Biochemist: The target is a DUF7716 domain-containing protein from Pseudomonas, possibly a single domain of it: MKYNKTIKLADLIDFLKTQKKTLTYCVYGKGSSDKATLETDCVIDEYSEITDDDEEIFPENITQNNLEFWFTDELLEDVTFNVLKQKKSATNEEILKAIKHYNERDSFMDL

The starting nanobody, numbered sequentially rather than by an antibody scheme, is: DVQLVESGGGLVQPGGSLRLSCAASGFTFSLRGMGWFRQAPGKEREFIGGIGYRGGFTYYAVSVKGRFTISRDNSKNTLYLQMNSLRPEDTAVYYCAASRGRRRLEGFEPAYWGQGTLVTVSS

A model of the two together, with the target as the first chain:
């Protein structure tokens, strides 16, 4: 997994299901994450920097392409782990639904 | 003018409860992970737990898990620590800390620290 890489959201979720160690990253995309599907493109990049003036500075590629912040790696990893503890055979649709649930509700989804 | 101001410390009996608050100002609270550390006399400062910038994910050191609960209210720029079933070994100065961004504090140097509030657990 590399920064400034465009992938399908399905492929990101496939990676999350492996529960392998990864670099620290955020996920960005066009428009709201609420509209994303497994076939939607997303971009892996670094966390934003927050300056001493409390200004949030996103990676240049994110800003240049008018992408929006969607998820932190920590959110994605914790939600995926929680889902797989409930149902080892969880589908990518179930995991995406859980990610969106958490992003909206700040709580884990019961399957 | 960043400030993190802890309050709610004091003397409490073993088995008792206390609720600490941390009032934040001078930065965008809702963009930052937050957490609590403590330092007992003669010991190194210890991470005891944190909460993500959104408030839904909490994580705790083994020594406090199940007894302490961290929460936040982004509308009030306030972080909370509910401490239950207090033990003499919980005696320490408790510090509020802010992350450098959205990431969790565990394993990363905080951007800002509070001055601390003393909790004493004794008969």
């Amino acid at each position: 997994m590399k920064y400034n890489k465009t992938i399908k959201l399905a492929d990101l979720i496939d990676f999350l299901k492996t529960q392998k160690k990864t670099l620290t990253y955020c996920v960005y995309g066009k428009g709201s994450s609420d509209k994303a599907t497994l076939e939607t493109d997303c971009v892996i990049d670094e966390y934003s920097e927050i300056t001493d003036d409390d200004e949030e500075i996103f990676p240049e590629n994110i800003t240049q392409n008018n992408l929006e912040f969607w998820f932190t790696d920590e959110l994605l990893e914790d939600v995926t782990f929680n889902v797989l503890k409930q149902k080892k055979s969880a589908t990518n649709e179930e995991i995406l639904k859980a990610i969106k649930h958490y992003n909206e509700r700040d709580s884990f989804m019961d399957l | 003018d960043v400030q993190l101001v802890e309050s709610g410390g004091g003397l409490v009996q073993p088995g008792g409860s206390l609720r600490l608050s941390c009032a934040a100002s001078g930065f965008t609270f809702s963009l930052r992970g937050m957490g609590w550390f403590r330092q007992a006399p003669g010991k190194e400062r210890e991470f005891i737990g944190g909460i993500g910038y959104r408030g839904g994910f909490t994580y705790y050191a083994v020594s406090v898990k199940g007894r302490f609960t961290i929460s936040r209210d982004n509308s009030k720029n306030t972080l909370y620590l509910q401490m239950n079933s207090l033990r003499p070994e919980d005696t320490a100065v408790y510090y509020c800390a802010a992350s450098r961004g959205r990431r969790r504090l565990e394993g990363f140097e905080p951007a800002y620290w509070g001055q601390g509030t003393l909790v004493t657990v004794s008969s």

What is the site like?

Structural biologist: It is largely acidic, with nonpolar patches. The binder's CDR1 lies by target strand residues Ile50, Asp54 and Glu56, CDR2 reaches the target helix bearing Tyr102, and CDR3 spans target Tyr47 and Glu74. All structures and outcomes here are computed predictions, not measurements.

Biochemist: Binder Phe57 contacts target Asp78, Tyr102 and Phe108, and binder Arg103 rests on target Tyr47. Where does the F57M, R103M mutant land relative to the start?

Structural biologist: Far below it, as predicted. It has no reliable modelled placement, so contacts cannot explain the loss, and either replacement could be responsible.

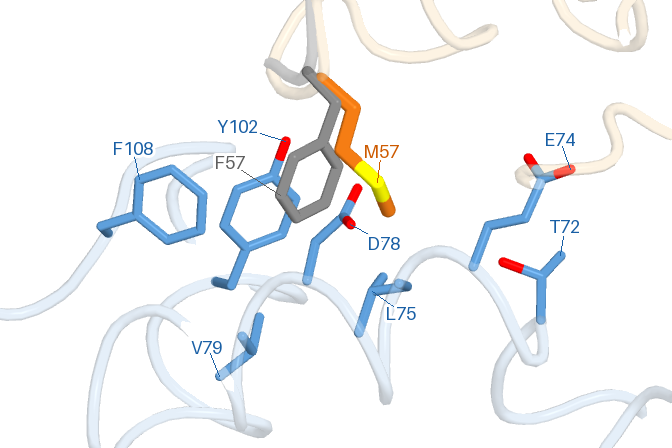
F57M overlaid on the earlier pose, with the old side chain gray, the new one orange, and target residues including Asp78, Tyr102 and Phe108 blue. Only one of the repeated predictions is pictured each time, with dashes for its possible hydrogen bonds; the description keeps to bonds found in a majority of the models.

Biochemist: In CDR3, Arg104 forms salt bridges with target Glu74 and Asp78, while Tyr112 grazes target Asp52. With R104H and Y112K, should we expect improvement?

Structural biologist: No, expect a decline. The pose is uncertain. Mostly neutral histidine may lose those salt bridges, but its effect isn't isolated.

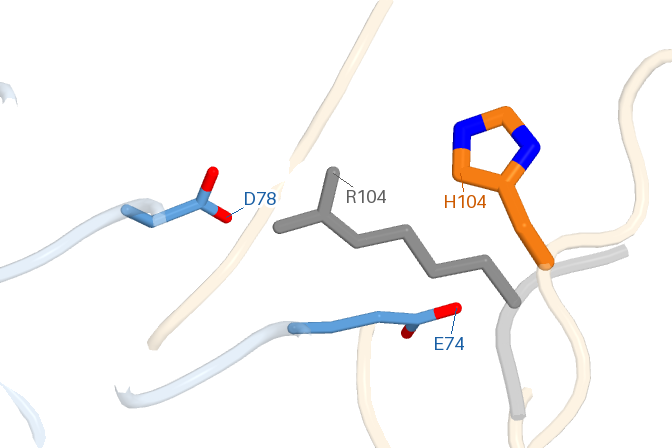
R104H overlaid on the earlier pose, beside target Glu74 and Asp78.

Biochemist: So if I introduce F57L alone, removing the ring beside target Tyr102 and Phe108, does binding go down?

Structural biologist: No, predicted binding goes up, making this the current lead. Leucine contacts target Leu75, Asp78 and Tyr102, and the backbone hydrogen bond to that tyrosine passes to binder Gly55. A smaller, branched side chain may fit better between these helical residues.

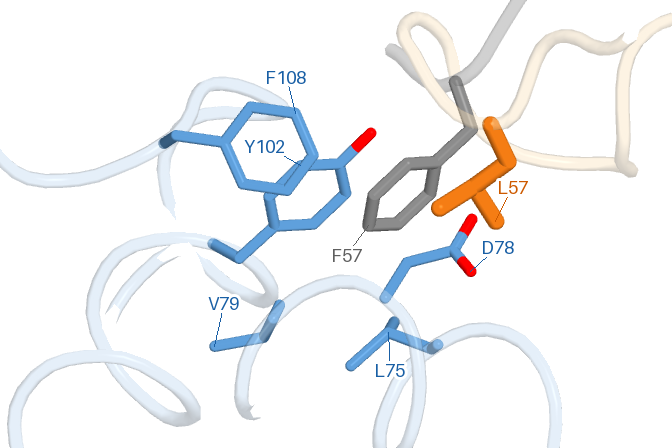
F57L beside target Leu75, Asp78 and Tyr102.

Biochemist: Binder Thr28 hydrogen-bonds to target Asp54, and binder Gly101 brushes target Ile50. Where does T28N with G101S land relative to the current lead?

Structural biologist: Above it in the prediction, so both carry forward. Asn28 keeps the backbone hydrogen bond and nestles against target Asp54, while Ser101 meets target Tyr47. Serine may also steady CDR3, but contacts shift elsewhere too, and neither replacement earns sole credit.

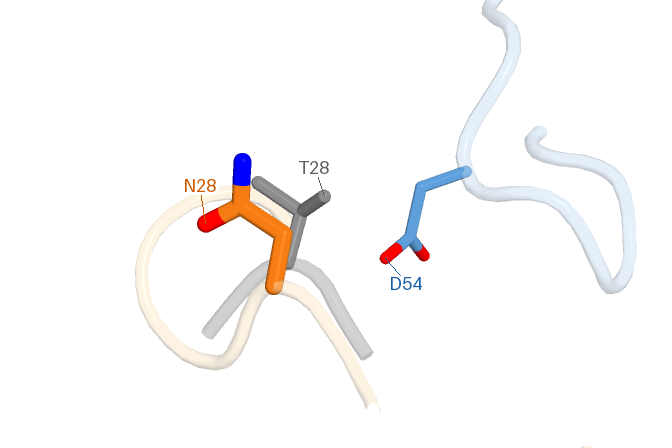
T28N beside target Asp54.

Biochemist: Binder Leu31 lies against target Ile50 and Glu56, and binder Arg103 now hydrogen-bonds to target Thr24. Should L31V with R103W improve things?

Structural biologist: No, expect a decline. Valine reaches only Ile50. Tryptophan contacts target Thr24, Tyr47 and Glu74 but loses the hydrogen bond. Shorter reach or lost polar attraction could account for it.

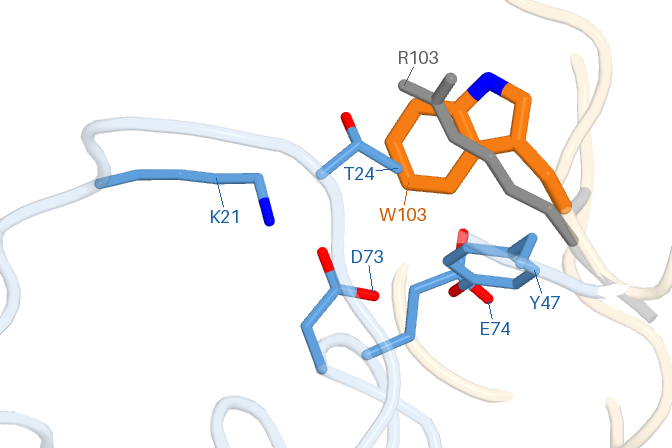
R103W near target Thr24, Tyr47 and Glu74.

Biochemist: Gly107 in CDR3 has no lasting target contact. If I introduce G107Y, does binding go down?

Structural biologist: No, it is predicted to hold steady, and the current lead stays. Tyrosine finds no partner either, which probably explains it, although binder Arg103 loses its hydrogen bond to target Thr24.

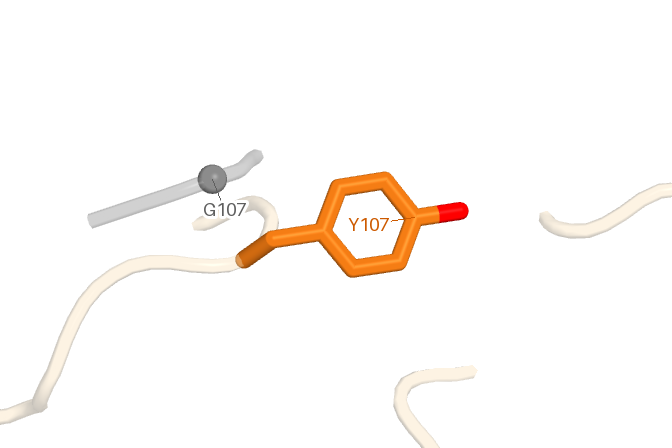
G107Y, with no target residue close enough to draw.

Biochemist: Binder Arg102 lies against target Tyr47, Phe69 and Thr72 and forms a salt bridge with Glu56. Where does R102N land?

Structural biologist: Far below the current lead in the prediction. Asparagine retains only Tyr47. It is neutral and probably too short to span this patch.

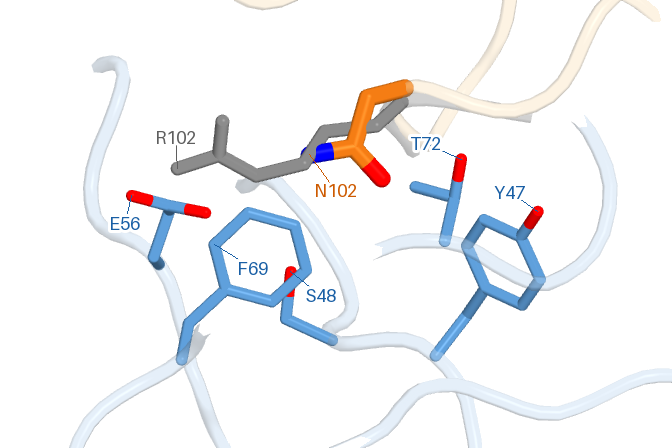
R102N amid target Tyr47, Glu56, Phe69 and Thr72.

Biochemist: If we introduced R102P at that same bridging arginine, should we expect improvement?

Structural biologist: No, expect a steep decline. Proline also keeps only target Tyr47, and binder Leu31 loses target Ile50 and Glu56. Missing charge and reach again seem likely causes.

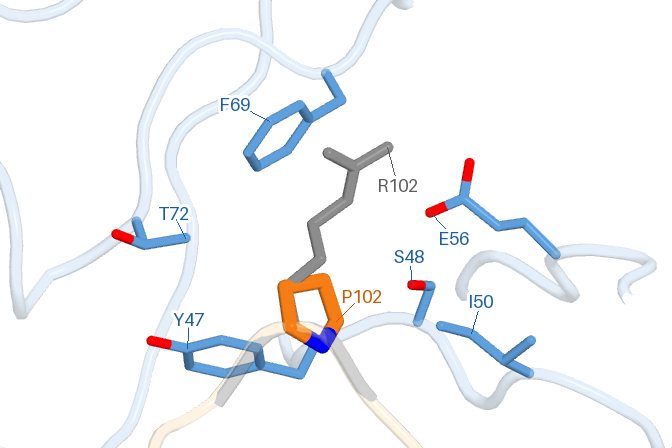
R102P near target Tyr47, Ile50 and Glu56.

Biochemist: Binder Arg32 touches target Ile50, hydrogen-bonds to the Thr51 backbone and pairs with Asp54. Binder Gly55 bonds through its backbone to target Tyr102. With R32Y and G55W, does binding go down?

Structural biologist: Yes, predicted binding drops sharply. Tyr32 keeps Ile50 but loses Thr51 and trades the salt bridge for a hydrogen bond. Trp55 meets target Asp106 instead of Tyr102. Lost charge, bulk in the CDR2 loop, or both may be responsible.

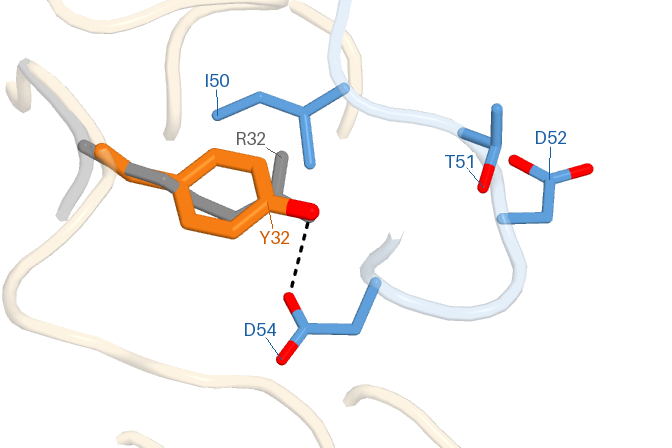
R32Y beside target Ile50, Thr51 and Asp54.

Biochemist: Binder Arg100 shares a backbone hydrogen bond with target Ile50, and binder Arg102 pairs with target Glu56. Where does R100F with R102W land?

Structural biologist: Far below the current lead, by prediction, with no dependable pose to interpret. Removing two positive charges near an acidic surface is one possible cause.

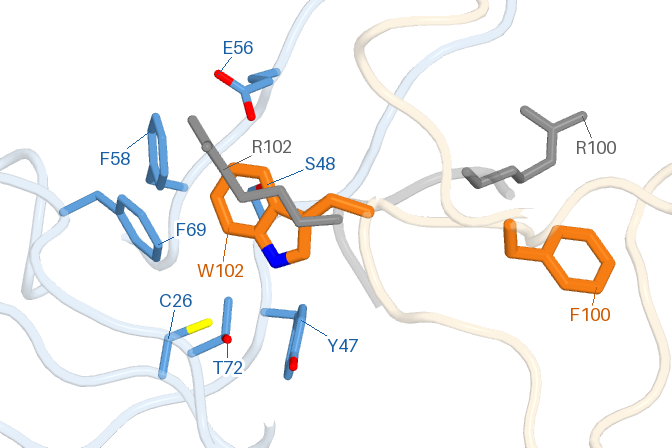
R102W and R100F, with target Tyr47, Glu56 and Phe69.

Biochemist: Back to binder Leu31, against target Ile50 and Glu56. Should we expect L31H to help?

Structural biologist: No, expect no meaningful change, so leucine stays. Histidine only skims both residues, suggesting that close packing here is dispensable.

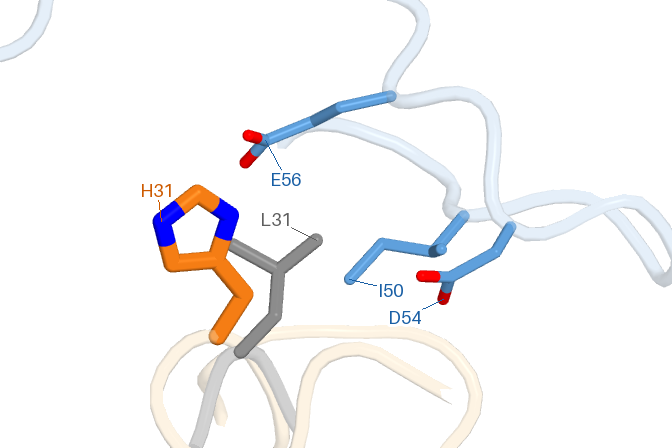
L31H near target Ile50, Asp54 and Glu56.

Biochemist: Neither Leu105 nor Phe108 in the binder's CDR3 consistently touches the target. If I introduce L105P and F108N, does binding go down?

Structural biologist: No, it is predicted to rise, and this becomes the current lead. Neither new residue holds a contact, and three hydrogen bonds disappear elsewhere, so contacts don't explain the gain. The pair might favor a useful loop shape.

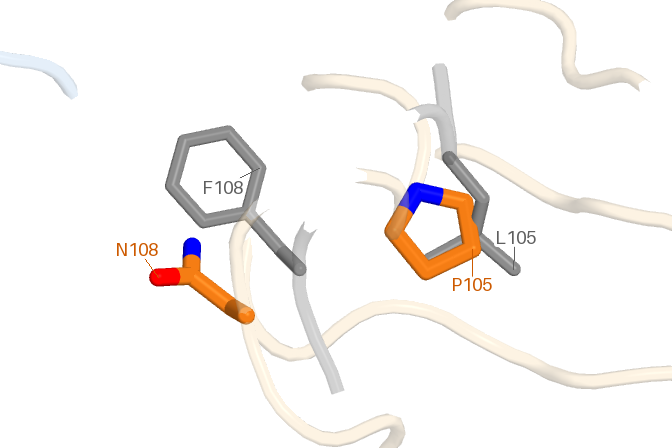
L105P and F108N, with no target residue close enough to draw.

Biochemist: Binder Gly55 now just brushes target Tyr102, while binder Arg102 retains its packing and its bridge to target Glu56. Where does G55F with R102Y land?

Structural biologist: Its prediction falls far below the current lead. The new tyrosine packs broadly and hydrogen-bonds to Glu56, but carries no charge. Phe55 meets target Asp106, and binder Arg54 loses several contacts with target Tyr102 and Asn103. Either replacement could be costly.

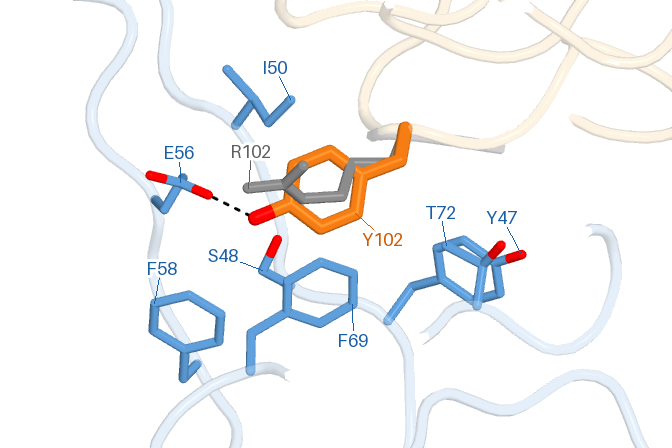
R102Y amid target Tyr47, Ile50, Glu56 and Phe69.

Biochemist: Binder Leu57 now touches target Glu74 and Asp78, with a backbone hydrogen bond to the latter. Binder Tyr112 grazes target Asp52. Should L57I with Y112D bring improvement?

Structural biologist: No, expect a decline. Isoleucine keeps the packing but loses the hydrogen bond, and Asp112 has no stable contact. Branching near the backbone may fit poorly, or the acidic target may disfavor added negative charge.

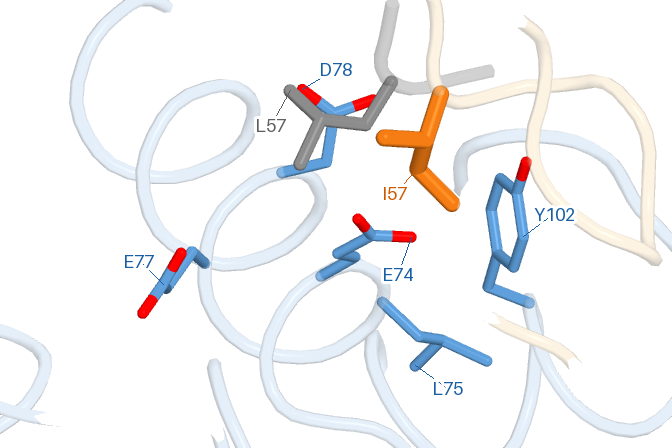
L57I beside target Glu74 and Asp78.

Biochemist: Binder Arg54 hydrogen-bonds to target Tyr102 and Asn103 and pairs with Asp106. If I introduce R54K, does binding go down?

Structural biologist: No, modelled binding holds steady, and arginine stays. Lysine keeps the salt bridge and the bond to the Asn103 backbone, so a long, positive side chain seems sufficient.

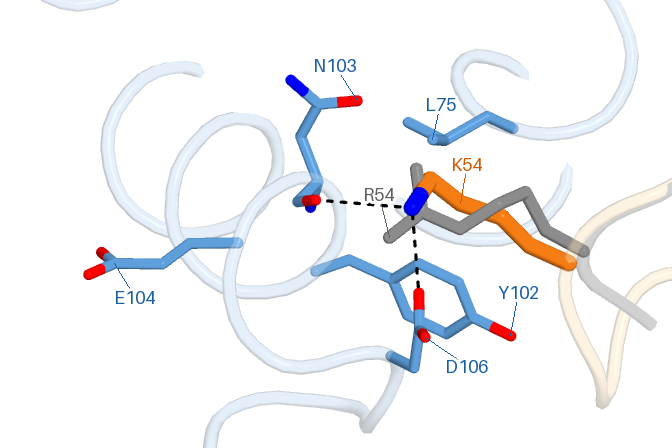
R54K near target Tyr102, Asn103 and Asp106.

Biochemist: Where does R102W alone land, replacing the arginine that meets target Tyr47, Glu56, Phe69 and Thr72?

Structural biologist: Far below the current lead, the prediction says. Tryptophan contacts target Cys26, Tyr47, Phe58 and Phe69 and hydrogen-bonds to Glu56, while binder Leu31 loses its packing. Aromatic bulk apparently cannot substitute for the salt bridge.

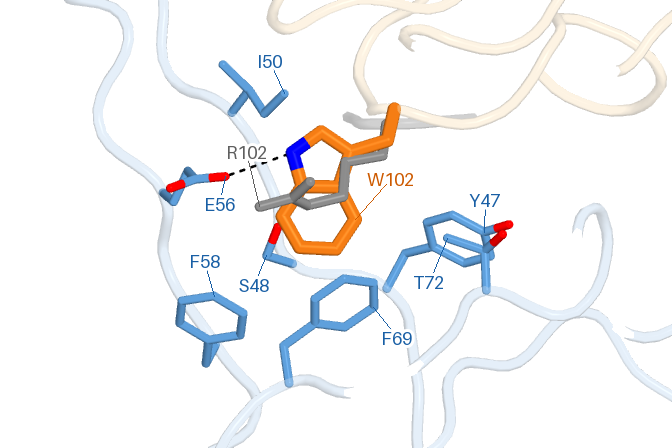
R102W amid target Tyr47, Glu56, Phe58 and Phe69.

Biochemist: Which design is best overall?

Structural biologist: The one carrying T28N, F57L, G101S, L105P and F108N. It is predicted to be far better than the start, with a confidently modelled interface: DVQLVESGGGLVQPGGSLRLSCAASGFNFSLRGMGWFRQAPGKEREFIGGIGYRGGLTYYAVSVKGRFTISRDNSKNTLYLQMNSLRPEDTAVYYCAASRSRRRPEGNEPAYWGQGTLVTVSS

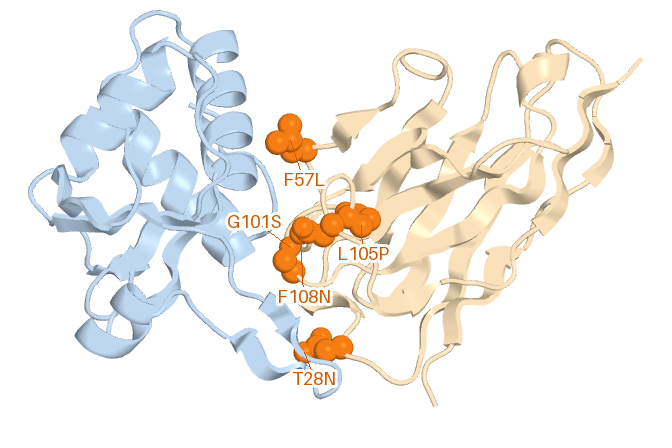
The final complex, with the target pale blue, the binder pale orange and side chains that differ from the start as orange spheres.

Biochemist: So what does this target want from a binder?

Structural biologist: The predictions favor long, positive side chains facing its carboxylates. Binder Arg102 is clearest, lying across target Tyr47 and Phe69 while pairing with Glu56. Every neutral replacement tried there, small or aromatic, gives a far worse mutant. Binder position 54 accepts arginine or lysine opposite target Asp106. Binder Arg32 and Arg104 pair with target Asp54 and Glu74, and binder Arg103 covers target Tyr47, though the case for keeping these three rests on double mutants.

The predictions also favor leucine over phenylalanine at binder position 57, Asn28 together with Ser101, and Pro105 together with Asn108 away from the contact surface. The binder tolerates histidine at 31 and tyrosine at 107. Avoid giving up salt bridges for extra packing and, more tentatively, putting large aromatics at binder Gly55 or adding negative charge.